The surface this binder covers is a largely greasy patch made of helices, with charged and polar residues scattered around it. The target is a PIN-domain protein from Oscillatoriales, annotated as nucleic-acid-binding, and the binder is a 64-residue minibinder. Every structure and every binding outcome described here is computed, not measured, so whether any of these designs really binds is unknown.

Target sequence: MKRVLFDSDVVLDVLLERQPFFAASALALDAVGQGKVEGYIAGHSITNIFYLLRRHLGKEKSQEVLMNLMSKMVTAGVTDAVIRSAFSSGFKDFEDGVTYAAAAGVGVDYIVTRNIKDFRLGSIPAMLPEVFSNIILVSEGE

Starting binder sequence: MEEMKAQFKGPEELKEYLQRELEIARKRLREAKRRGASKEEIEEAQRAVNMARAKLVLPSFYFE

Predicted structure:
């Protein structure tokens, strides 16, 4: 089974129904709920997601939604080793470097993000949500 | 999504409503293709199907 890391924006597109990205990001994330892939989120992304959810939903609802997300997803650890790897990664955006290093630490097969250019330095394939969904649908259709 | 939750007795009724919306969208897409509708009309119908499918993802995050 493929291991797939979803960046925070893709998850937020879904949870906050952010147009025009909602439909593509939701269909991509649904591959986790259908058991077609193992879904991962980096640890620092979870804190960012909570912070933004709290602004829209209030603290209590945000905790409930985040717990439901975490019941379906595995947290990719952001350890000392991940942070140190991010500093040496050459990524222009440090936070993206941490995301990539966490993904590499788990051994994910794909990263699903709207910002594929941010991940071009790494060897792990990064895919737009709609591209990822088309690949999963084609595999299912066979 | 919270607004839709208040309109239904529980998650199951909401899921049934969203599934019906998906069926309607799929029927419209099939009919547009059968009629030989324009590329733009078929693409719009496909986007409606995709949106209906996307909405069915939400209940598991909000209510389970």
């Amino acid at each position: 089974m493929k291991r797939v890391l979803f960046d925070s924006d893709v998850v937020l597109d879904v949870l906050l129904e952010r147009q025009p990205f909602f439909a593509a990001s939701a269909l991509a994330l649904d591959a986790v709920g259908q058991g077609k892939v193992e879904g991962y989120i980096a640890g620092h992304s979870i804190t960012n997601i909570f912070y933004l959810l709290r602004r829209h939903l209030g603290k209590e609802k945000s905790q409930e939604v985040l717990m439901n997300l975490m019941s379906k997803m595995v947290t990719a650890g952001v350890t000392d080793a991940v942070i140190r790897s991010a500093f040496s990664s050459g990524f222009k955006d440090f936070e993206d470097g941490v995301t990539y290093a966490a993904a590499a630490g788990v051994g994910v097969d794909y990263i699903v993000t709207r910002n594929i250019k941010d991940f071009r330095l790494g060897s792990i394939p990064a895919m737009l949500p709609e591209v990822f969904s088309n690949i999963i649908l084609v595999s299912e259709g066979e | 999504m919270e607004e839709m939750k208040a309109q239904f007795k529980g998650p199951e009724e909401l899921k049934e409503y969203l599934q019906r919306e998906l069926e309607i969208a799929r029927k419209r897409l099939r009919e547009a293709k059968r009629r030989g509708a324009s590329k733009e009309e078929i693409e719009e119908a496909q986007r409606a199907v995709n949106m209906a499918r996307a909405k069915l993802v939400l209940p598991s995050f909000y209510f389970e």

On the target, V14, L15, F22, A23, A26, L27, L29, L57, V65 and L69 supply the nonpolar surface. E17, D30 and E64 add negative charge, K61 and K72 add positive charge, and Q19, Q34 and N68 are polar. The binder lays its third helix over much of this patch. There, L58 packs on V14, E17 and F22; F61 packs on L15, L29, L69 and K72; and A54 sits against F22 and A23. The first helix approaches K61, where E2 forms a salt bridge. In each question below, two mutations are made together in the current parent, which is the best design so far.

The first mutant carries R53->K and L58->I, both in the binder's helix 3. Does the interface tolerate two such conservative swaps?

Prediction: a large loss in binding. In the parent, R53 packs on target L27, and L58 on V14, E17 and F22. The mutant has no reliably modelled placement on the target, so there are no new contacts to compare. Charge and greasiness are both kept, so neither explains the loss, and the pair cannot be separated. The parent stays.

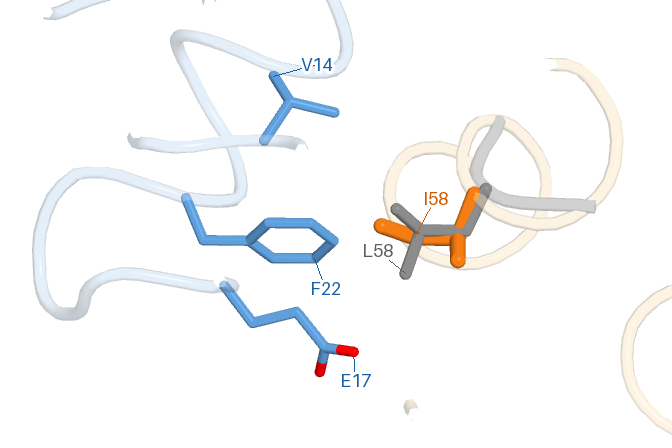
Close-up of L58->I, with the old side chain gray, the new one orange and target residues V14, E17 and F22 blue. These views use one predicted model apiece and draw its polar contacts as dashes; a bond that most other predictions lack is treated as absent in the text.

Next, K55->S and F61->L change two more helix 3 positions. Can leucine stand in for phenylalanine at 61?

Prediction: the mutant is strongly deleterious. K55 only grazes target F22, whereas F61 packs on L15, L29, L69 and K72, and its backbone hydrogen-bonds to N68. No dependable binding pose emerges for the mutant. A plausible reason is that leucine, smaller and not aromatic, fills this greasy site less well, though K55->S may contribute. The parent is unchanged.

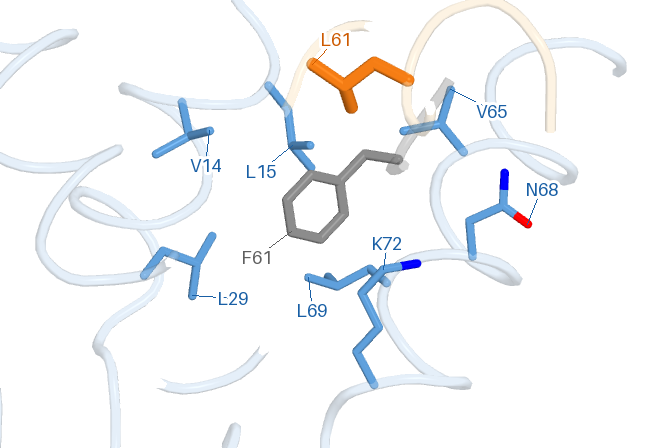
Close-up of F61->L, laid onto the earlier design's pose, with target residues V14, L15, L29, V65, N68, L69 and K72.

Now S60->W puts a bulky aromatic beside F61->K, which puts a charge where a ring was. How does helix 3 fare?

Prediction: computed binding goes down sharply. S60 uses its backbone to hydrogen-bond to target K72, and F61 packs on the nonpolar cluster around L15, L29 and L69. The mutant's position on the target cannot be modelled with confidence. Lysine's charge probably suits that cluster poorly, but the large W60 is an equally open suspect. The parent remains in place.

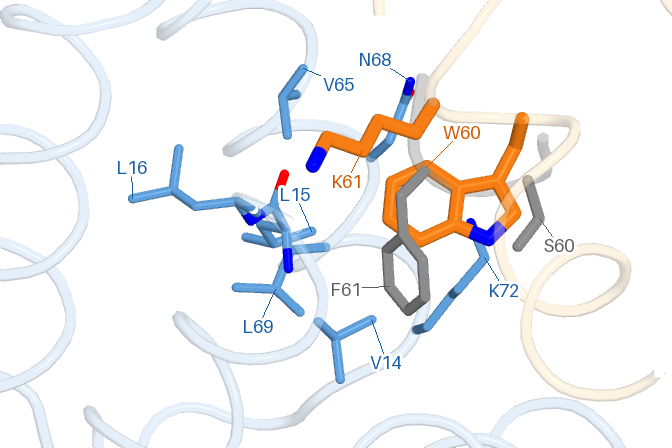
Close-up of F61->K and S60->W, laid onto the earlier design's pose, with target residues V14, L15, L16, V65, N68, L69 and K72.

E2->M removes a negative charge from helix 1, while K55->Y brings an aromatic ring to helix 3. Is a salt bridge worth more than what replaces it?

Prediction: a gain in binding. E2 packs on target K61 and forms a salt bridge with it; M2 keeps the packing but gives up the charge pairing. K55 hardly meets F22, while Y55 packs on it, and the unmutated M51 now also reaches A23. The new aromatic contact with F22 may outweigh the lost salt bridge, although the two mutations are not tested apart. This mutant becomes the parent.

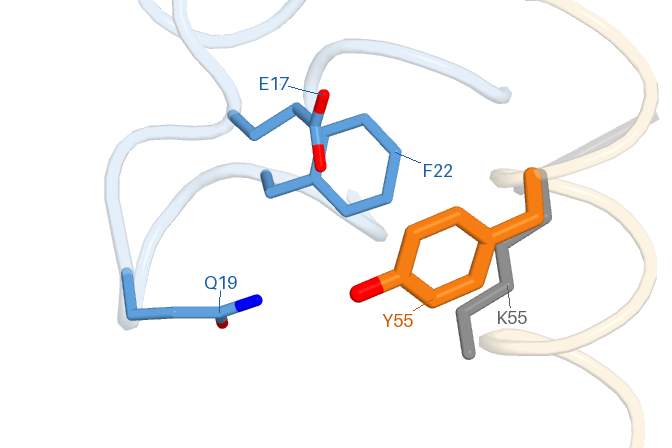
Close-up of K55->Y, with target residues E17, Q19 and F22.

From the new parent, E23->A trims a helix 2 residue and L58->A trims one in helix 3. What does the shortening cost?

Prediction: affinity is expected to fall by a large margin. E23 has no steady contact with the target, but L58 packs on V14, E17 and F22. The mutant yields no trustworthy pose. Alanine's small side chain would leave much of L58's site unfilled, which is a likely reason, with E23->A not excluded. The parent holds.

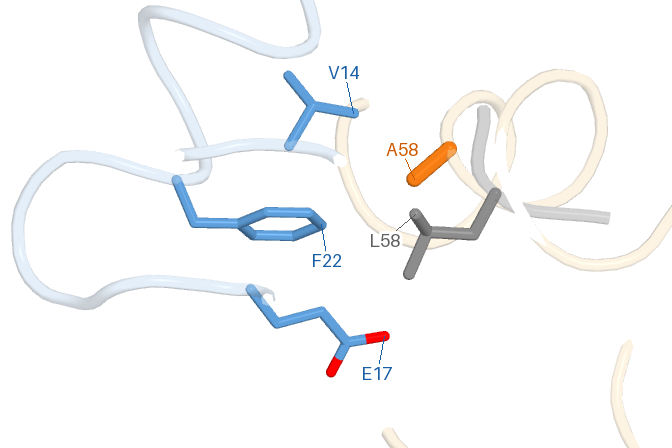
Close-up of L58->A, with target residues V14, E17 and F22.

L58->A appears again, this time with K5->A in helix 1. Does a different partner change the answer?

Prediction: another large loss. Position 5 has no steady target contact before or after. At 58, alanine still packs on F22 but loses V14 and E17. Elsewhere M2 leaves K61, F61 leaves L15, and Y62 trades L57 for L15 and hydrogen-bonds to the backbone of V14; the backbone of S60 also hydrogen-bonds to N68. The smaller side chain probably leaves the site underfilled. The parent is kept.

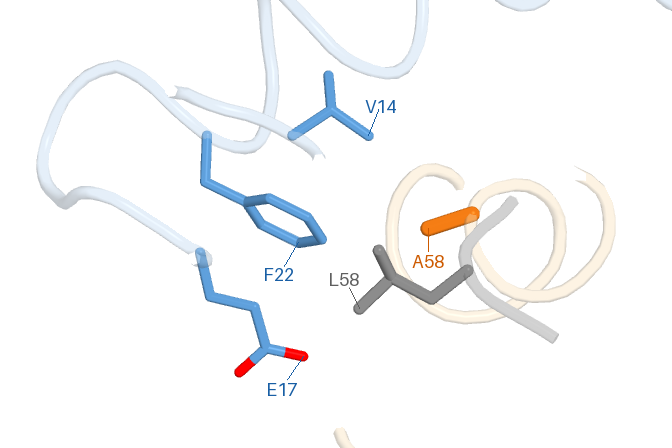
Close-up of L58->A beside K5->A, with target residues V14, E17 and F22.

R26->Q removes a positive charge from helix 2, and M51->Q makes a nonpolar helix 3 residue polar. Which contacts survive?

Prediction: the mutant is predicted to impair binding. R26 packs on target E140 and forms a salt bridge with it; Q26 makes no steady contact. M51 packs on F22 and A23, but Q51 only skims Q19, F22 and A23. Losing a charge pair and greasy packing fits the result, without showing which matters more. The parent stands.

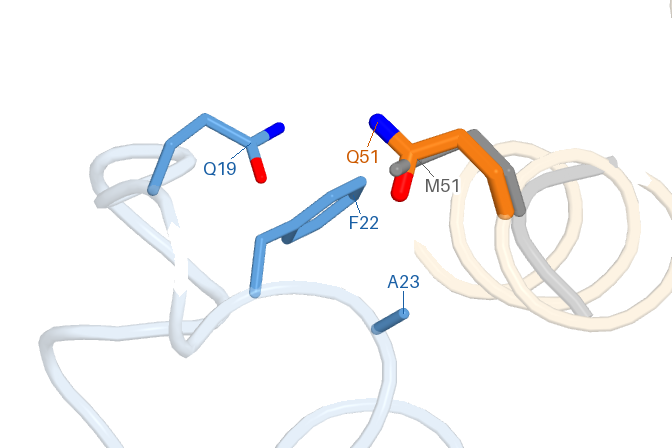
Close-up of M51->Q, with target residues Q19, F22 and A23.

L29->I reshapes a helix 2 side chain while Y55->A removes the aromatic ring from helix 3. Can the binder manage without that ring?

Prediction: a severe loss in computed binding. L29 packs on target G141, and Y55 on F22. No convincing pose is found for the mutant. The missing ring at 55 is a reasonable suspect, since alanine has little to offer F22, but L29->I could also be involved. The parent does not change.

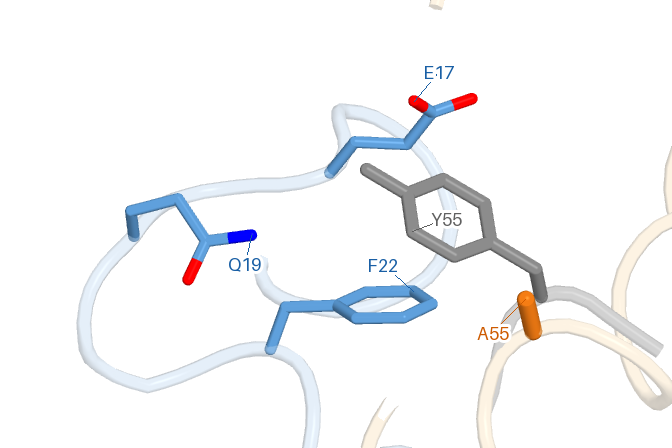
Close-up of Y55->A, with target residues E17, Q19 and F22.

M2->L swaps one greasy residue for another in helix 1, and R26->K swaps one positive charge for another in helix 2. Do like-for-like changes matter?

Prediction: roughly neutral. L2 packs on K61 just as M2 does. K26 keeps only light contact with E140 and G141, without R26's salt bridge. Retaining nonpolar character at 2 and positive charge at 26 may be enough to hold binding level. With no predicted gain, the parent is retained.

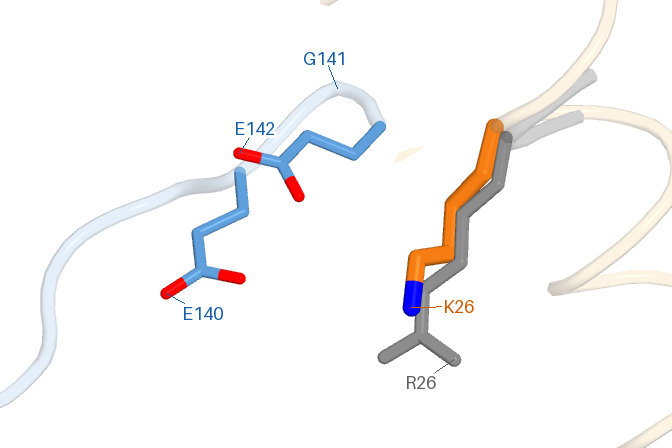
Close-up of R26->K, with target residues E140, G141 and E142.

L29->P places a proline within helix 2, and L58->F enlarges a helix 3 side chain. What becomes of the complex?

Prediction: strongly deleterious. L29 packs on G141, and L58 on V14, E17 and F22, but the mutant gives no believable pose in which to look for replacements. Proline commonly disrupts helices, so P29 may be damaging the binder's fold; the effect of F58 cannot be read separately. The parent persists.

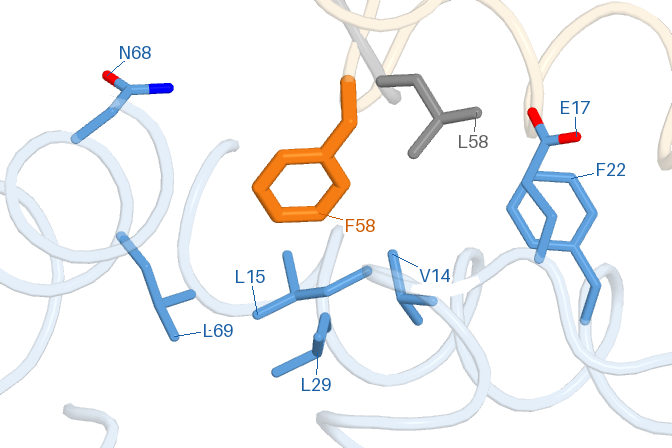
Close-up of L58->F, with target residues V14, L15, E17, F22, L29, N68 and L69.

R26->Q returns, now with Y55->K, which restores the starting residue at 55. Is lysine still acceptable there?

Prediction: computed binding drops heavily. Q26 loses the packing and salt bridge that R26 makes with E140. K55 merely brushes F22, where Y55 packs on it. Y62 gains packing on K61, which does not rescue the mutant. Lysine cannot supply an aromatic face to F22, a likely part of the loss alongside the missing charge at 26. The parent continues.

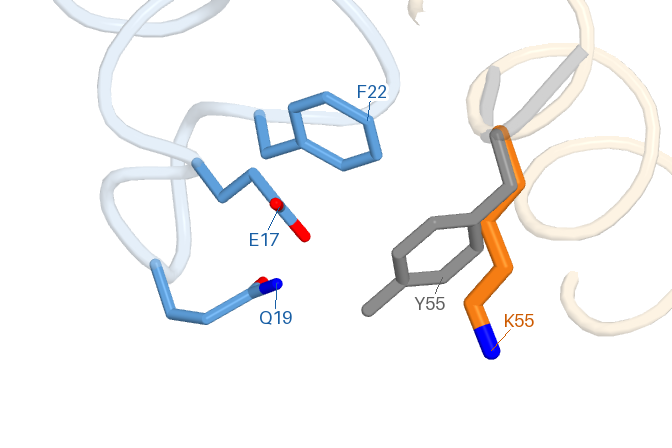
Close-up of Y55->K, with target residues E17, Q19 and F22.

R30->K keeps a positive charge in helix 2, while V49->T makes a helix 3 residue more polar. Is either felt at the interface?

Prediction: a loss in binding. Position 30 has no steady target contact in either design. V49 packs on E140, whereas T49 scarcely meets it. That weaker contact may account for part of the loss, though R30->K is not ruled out. The parent is not replaced.

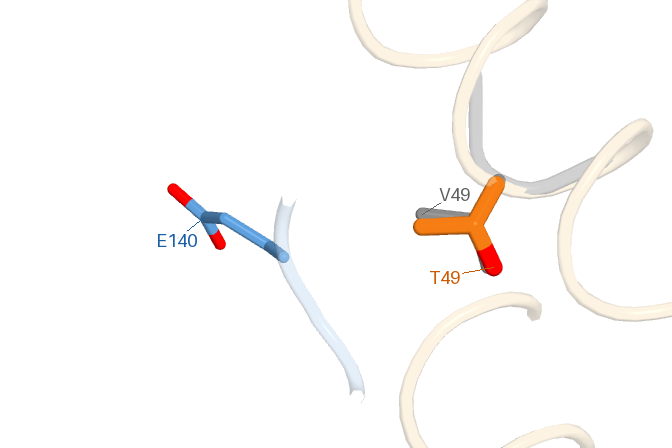
Close-up of V49->T, with target residue E140.

A54->Y adds great bulk to a small helix 3 position, and Y55->F removes only a hydroxyl next door. How much room is there?

Prediction: affinity is expected to be greatly reduced. A54 packs on F22 and A23, and Y55 on F22. The mutant cannot be placed on the target with confidence. The large ring at 54 may be too big for a site that alanine fits, but Y55->F shares the uncertainty. The parent stays in use.

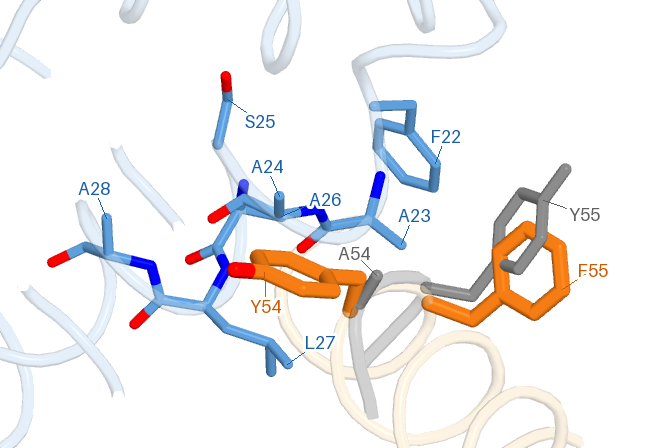
Close-up of A54->Y and Y55->F, laid onto the earlier design's pose, with target residues F22, A23, A24, S25, A26, L27 and A28.

Q46->M replaces a polar helix 3 side chain, and F63->Y adds a hydroxyl near the end of the binder. Which change touches something useful?

Prediction: a large loss. The side chain of Q46 hydrogen-bonds to the backbone of E140; M46 makes no steady contact. F63 lightly meets K61 and N68, and Y63 only N68. M2 shifts from K61 to L57, and Y62 gains L15. Methionine's side chain cannot replace glutamine's hydrogen bond, a plausible but unproven cause. The parent carries on.

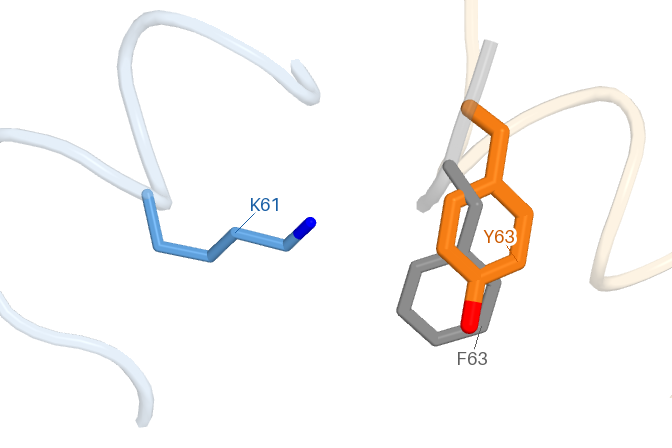
Close-up of F63->Y, with target residue K61.

R35->K lies in helix 2 and P59->F in helix 3, and neither parent residue steadily touches the target. Can such mutations matter?

Prediction: a large gain in binding. K35 and F59 make no steady target contact either, yet other residues do more: R53 forms a salt bridge with D30, Y55 hydrogen-bonds to E17, and L58 adds L15 to its packing. M51 loses A23 but keeps F22. The benefit is presumably indirect, and the contacts do not show which mutation brings it. This mutant is the new parent.

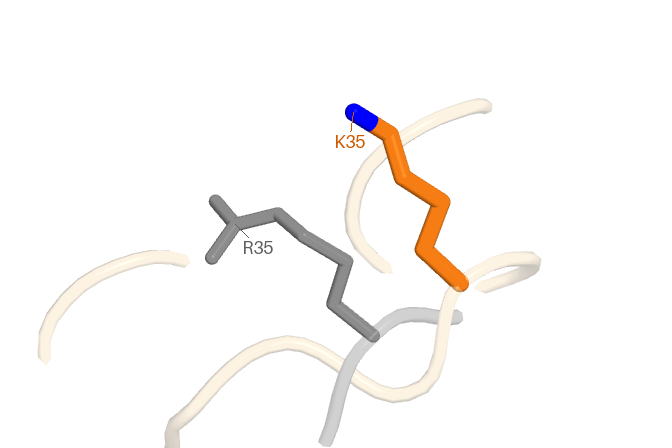
Close-up of R35->K, with no target residue near enough to be drawn.

M51->V shortens one helix 3 side chain while L58->Y enlarges another. Can one offset the other?

Prediction: deleterious. M51 packs on F22, but V51 has no steady contact. Y58 keeps V14, E17 and F22 while losing L15, and M2 no longer packs on K61. Valine may simply be too short at 51, though the larger, more polar Y58 may also contribute. The parent is left as it was.

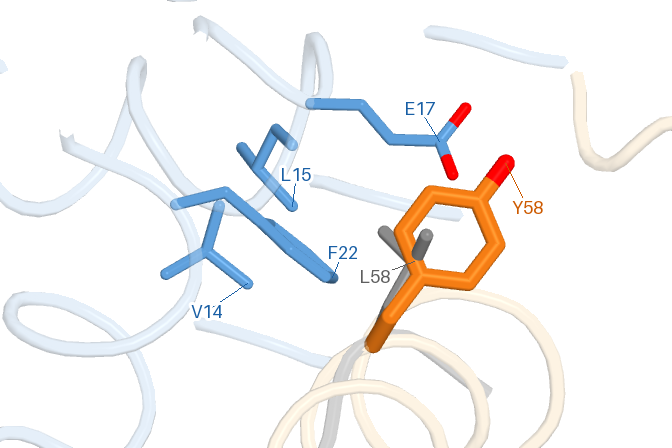
Close-up of L58->Y, with target residues V14, L15, E17 and F22.

M51->R brings charge to helix 3, and L58->W brings the bulkiest aromatic. Does more side chain mean more binding?

Prediction: a loss, even with the added size. R51 only lightly meets F22 and A23. W58 retains V14, E17 and F22 but not L15. M1's backbone hydrogen bond to E17, M2's packing on K61 and F61's packing on V14 all disappear, while Y62 gains K61. A charge at 51 probably suits the nonpolar F22 poorly, but W58 may share the blame. The parent is maintained.

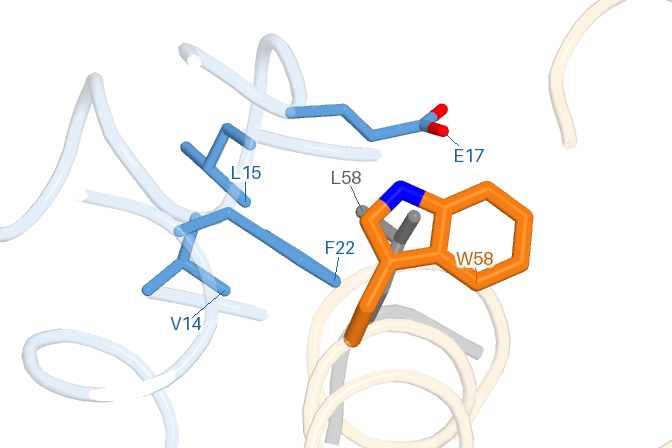
Close-up of L58->W, with target residues V14, L15, E17 and F22.

M1->H alters the binder's first residue, in a loop, and A54->F again tests a large ring in helix 3. What follows?

Prediction: binding is strongly impaired. M1 hydrogen-bonds to E17 through its backbone, and A54 packs on F22 and A23. No secure pose is available for the mutant. Bulk at 54 is again a likely problem, with M1->H an unresolved alternative. The parent endures.

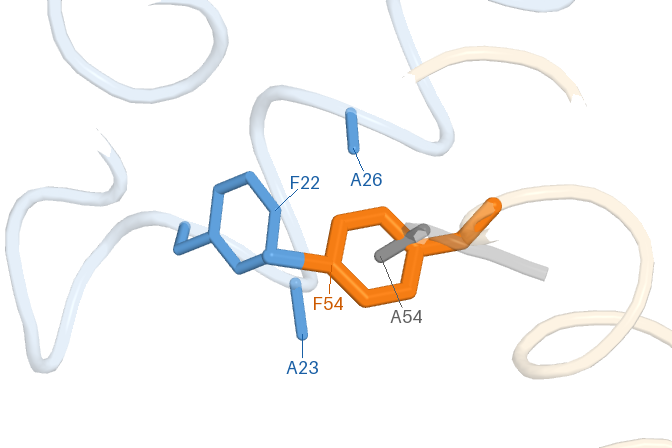
Close-up of A54->F, with target residues F22, A23 and A26.

L58->I changes the shape of a greasy side chain, and F63->W enlarges an aromatic one. Does either improve helix 3?

Prediction: essentially neutral. I58 keeps all of L58's contacts with V14, L15, E17 and F22. W63 lightly touches E64 as well as K61 and N68, while S60 loses its backbone hydrogen bond to K72. Similar size and greasiness may explain why I58 is tolerated here. The parent is not displaced.

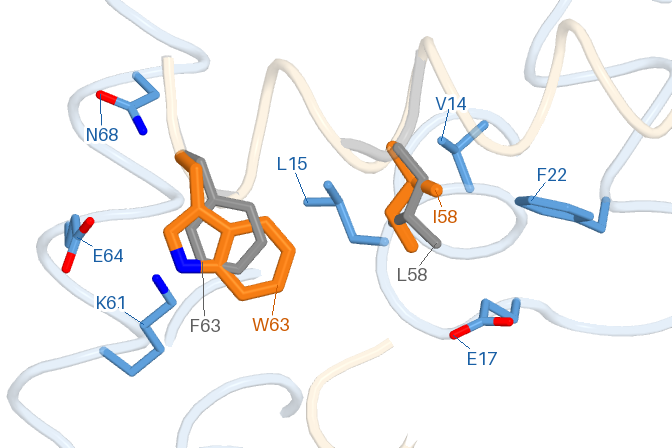
Close-up of L58->I and F63->W, with target residues V14, L15, E17, F22, K61, E64 and N68.

The best design overall is therefore the parent that carries E2->M, K55->Y, R35->K and P59->F, with a large predicted gain over the starting binder.

Final binder sequence: MMEMKAQFKGPEELKEYLQRELEIARKRLREAKRKGASKEEIEEAQRAVNMARAYLVLFSFYFE

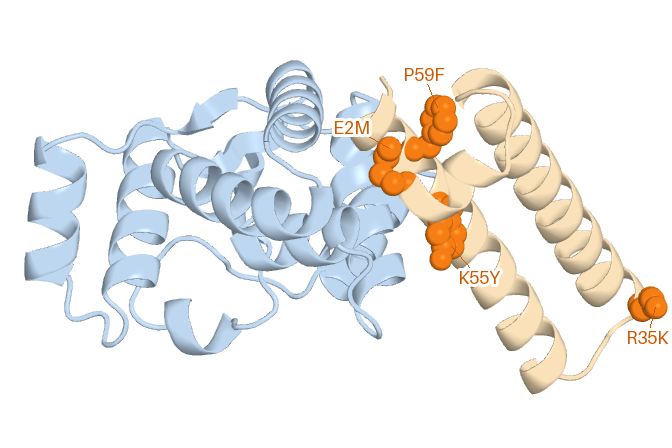
The whole final complex, with the target pale blue, the binder pale orange and the side chains that differ from the start shown as orange spheres.

What does this target want from a binder? The predictions favor a helix that presents nonpolar side chains of fitted size to the V14, L15 and F22 region. At 58, leucine is the safest choice: isoleucine is neutral in one pair but part of a large loss in another, while every pair containing alanine, phenylalanine, tyrosine or tryptophan loses. At 61, they favor phenylalanine against L15, L29 and L69, since the pairs with leucine or lysine fail badly.

Around F22, tyrosine is favored at 55, where it also hydrogen-bonds to E17 in the final design. Methionine is favored at 51, over shorter, polar or charged replacements. Position 54 should stay small, because both pairs that put a large ring there lose heavily. Near K61, a greasy residue at 2 serves well, with methionine and leucine predicted to be about equal.

At the edges, R53 pairs its charge with D30. A positive charge at 26 also looks useful near E140, since lysine is tolerated and both pairs with glutamine lose, although E140 is not among the final design's confident contacts. Proline within helix 2 is best avoided. Because mutations always arrive in pairs, these are preferences, not proofs, and the large gain with R35->K and P59->F is a reminder that residues away from the target can matter too.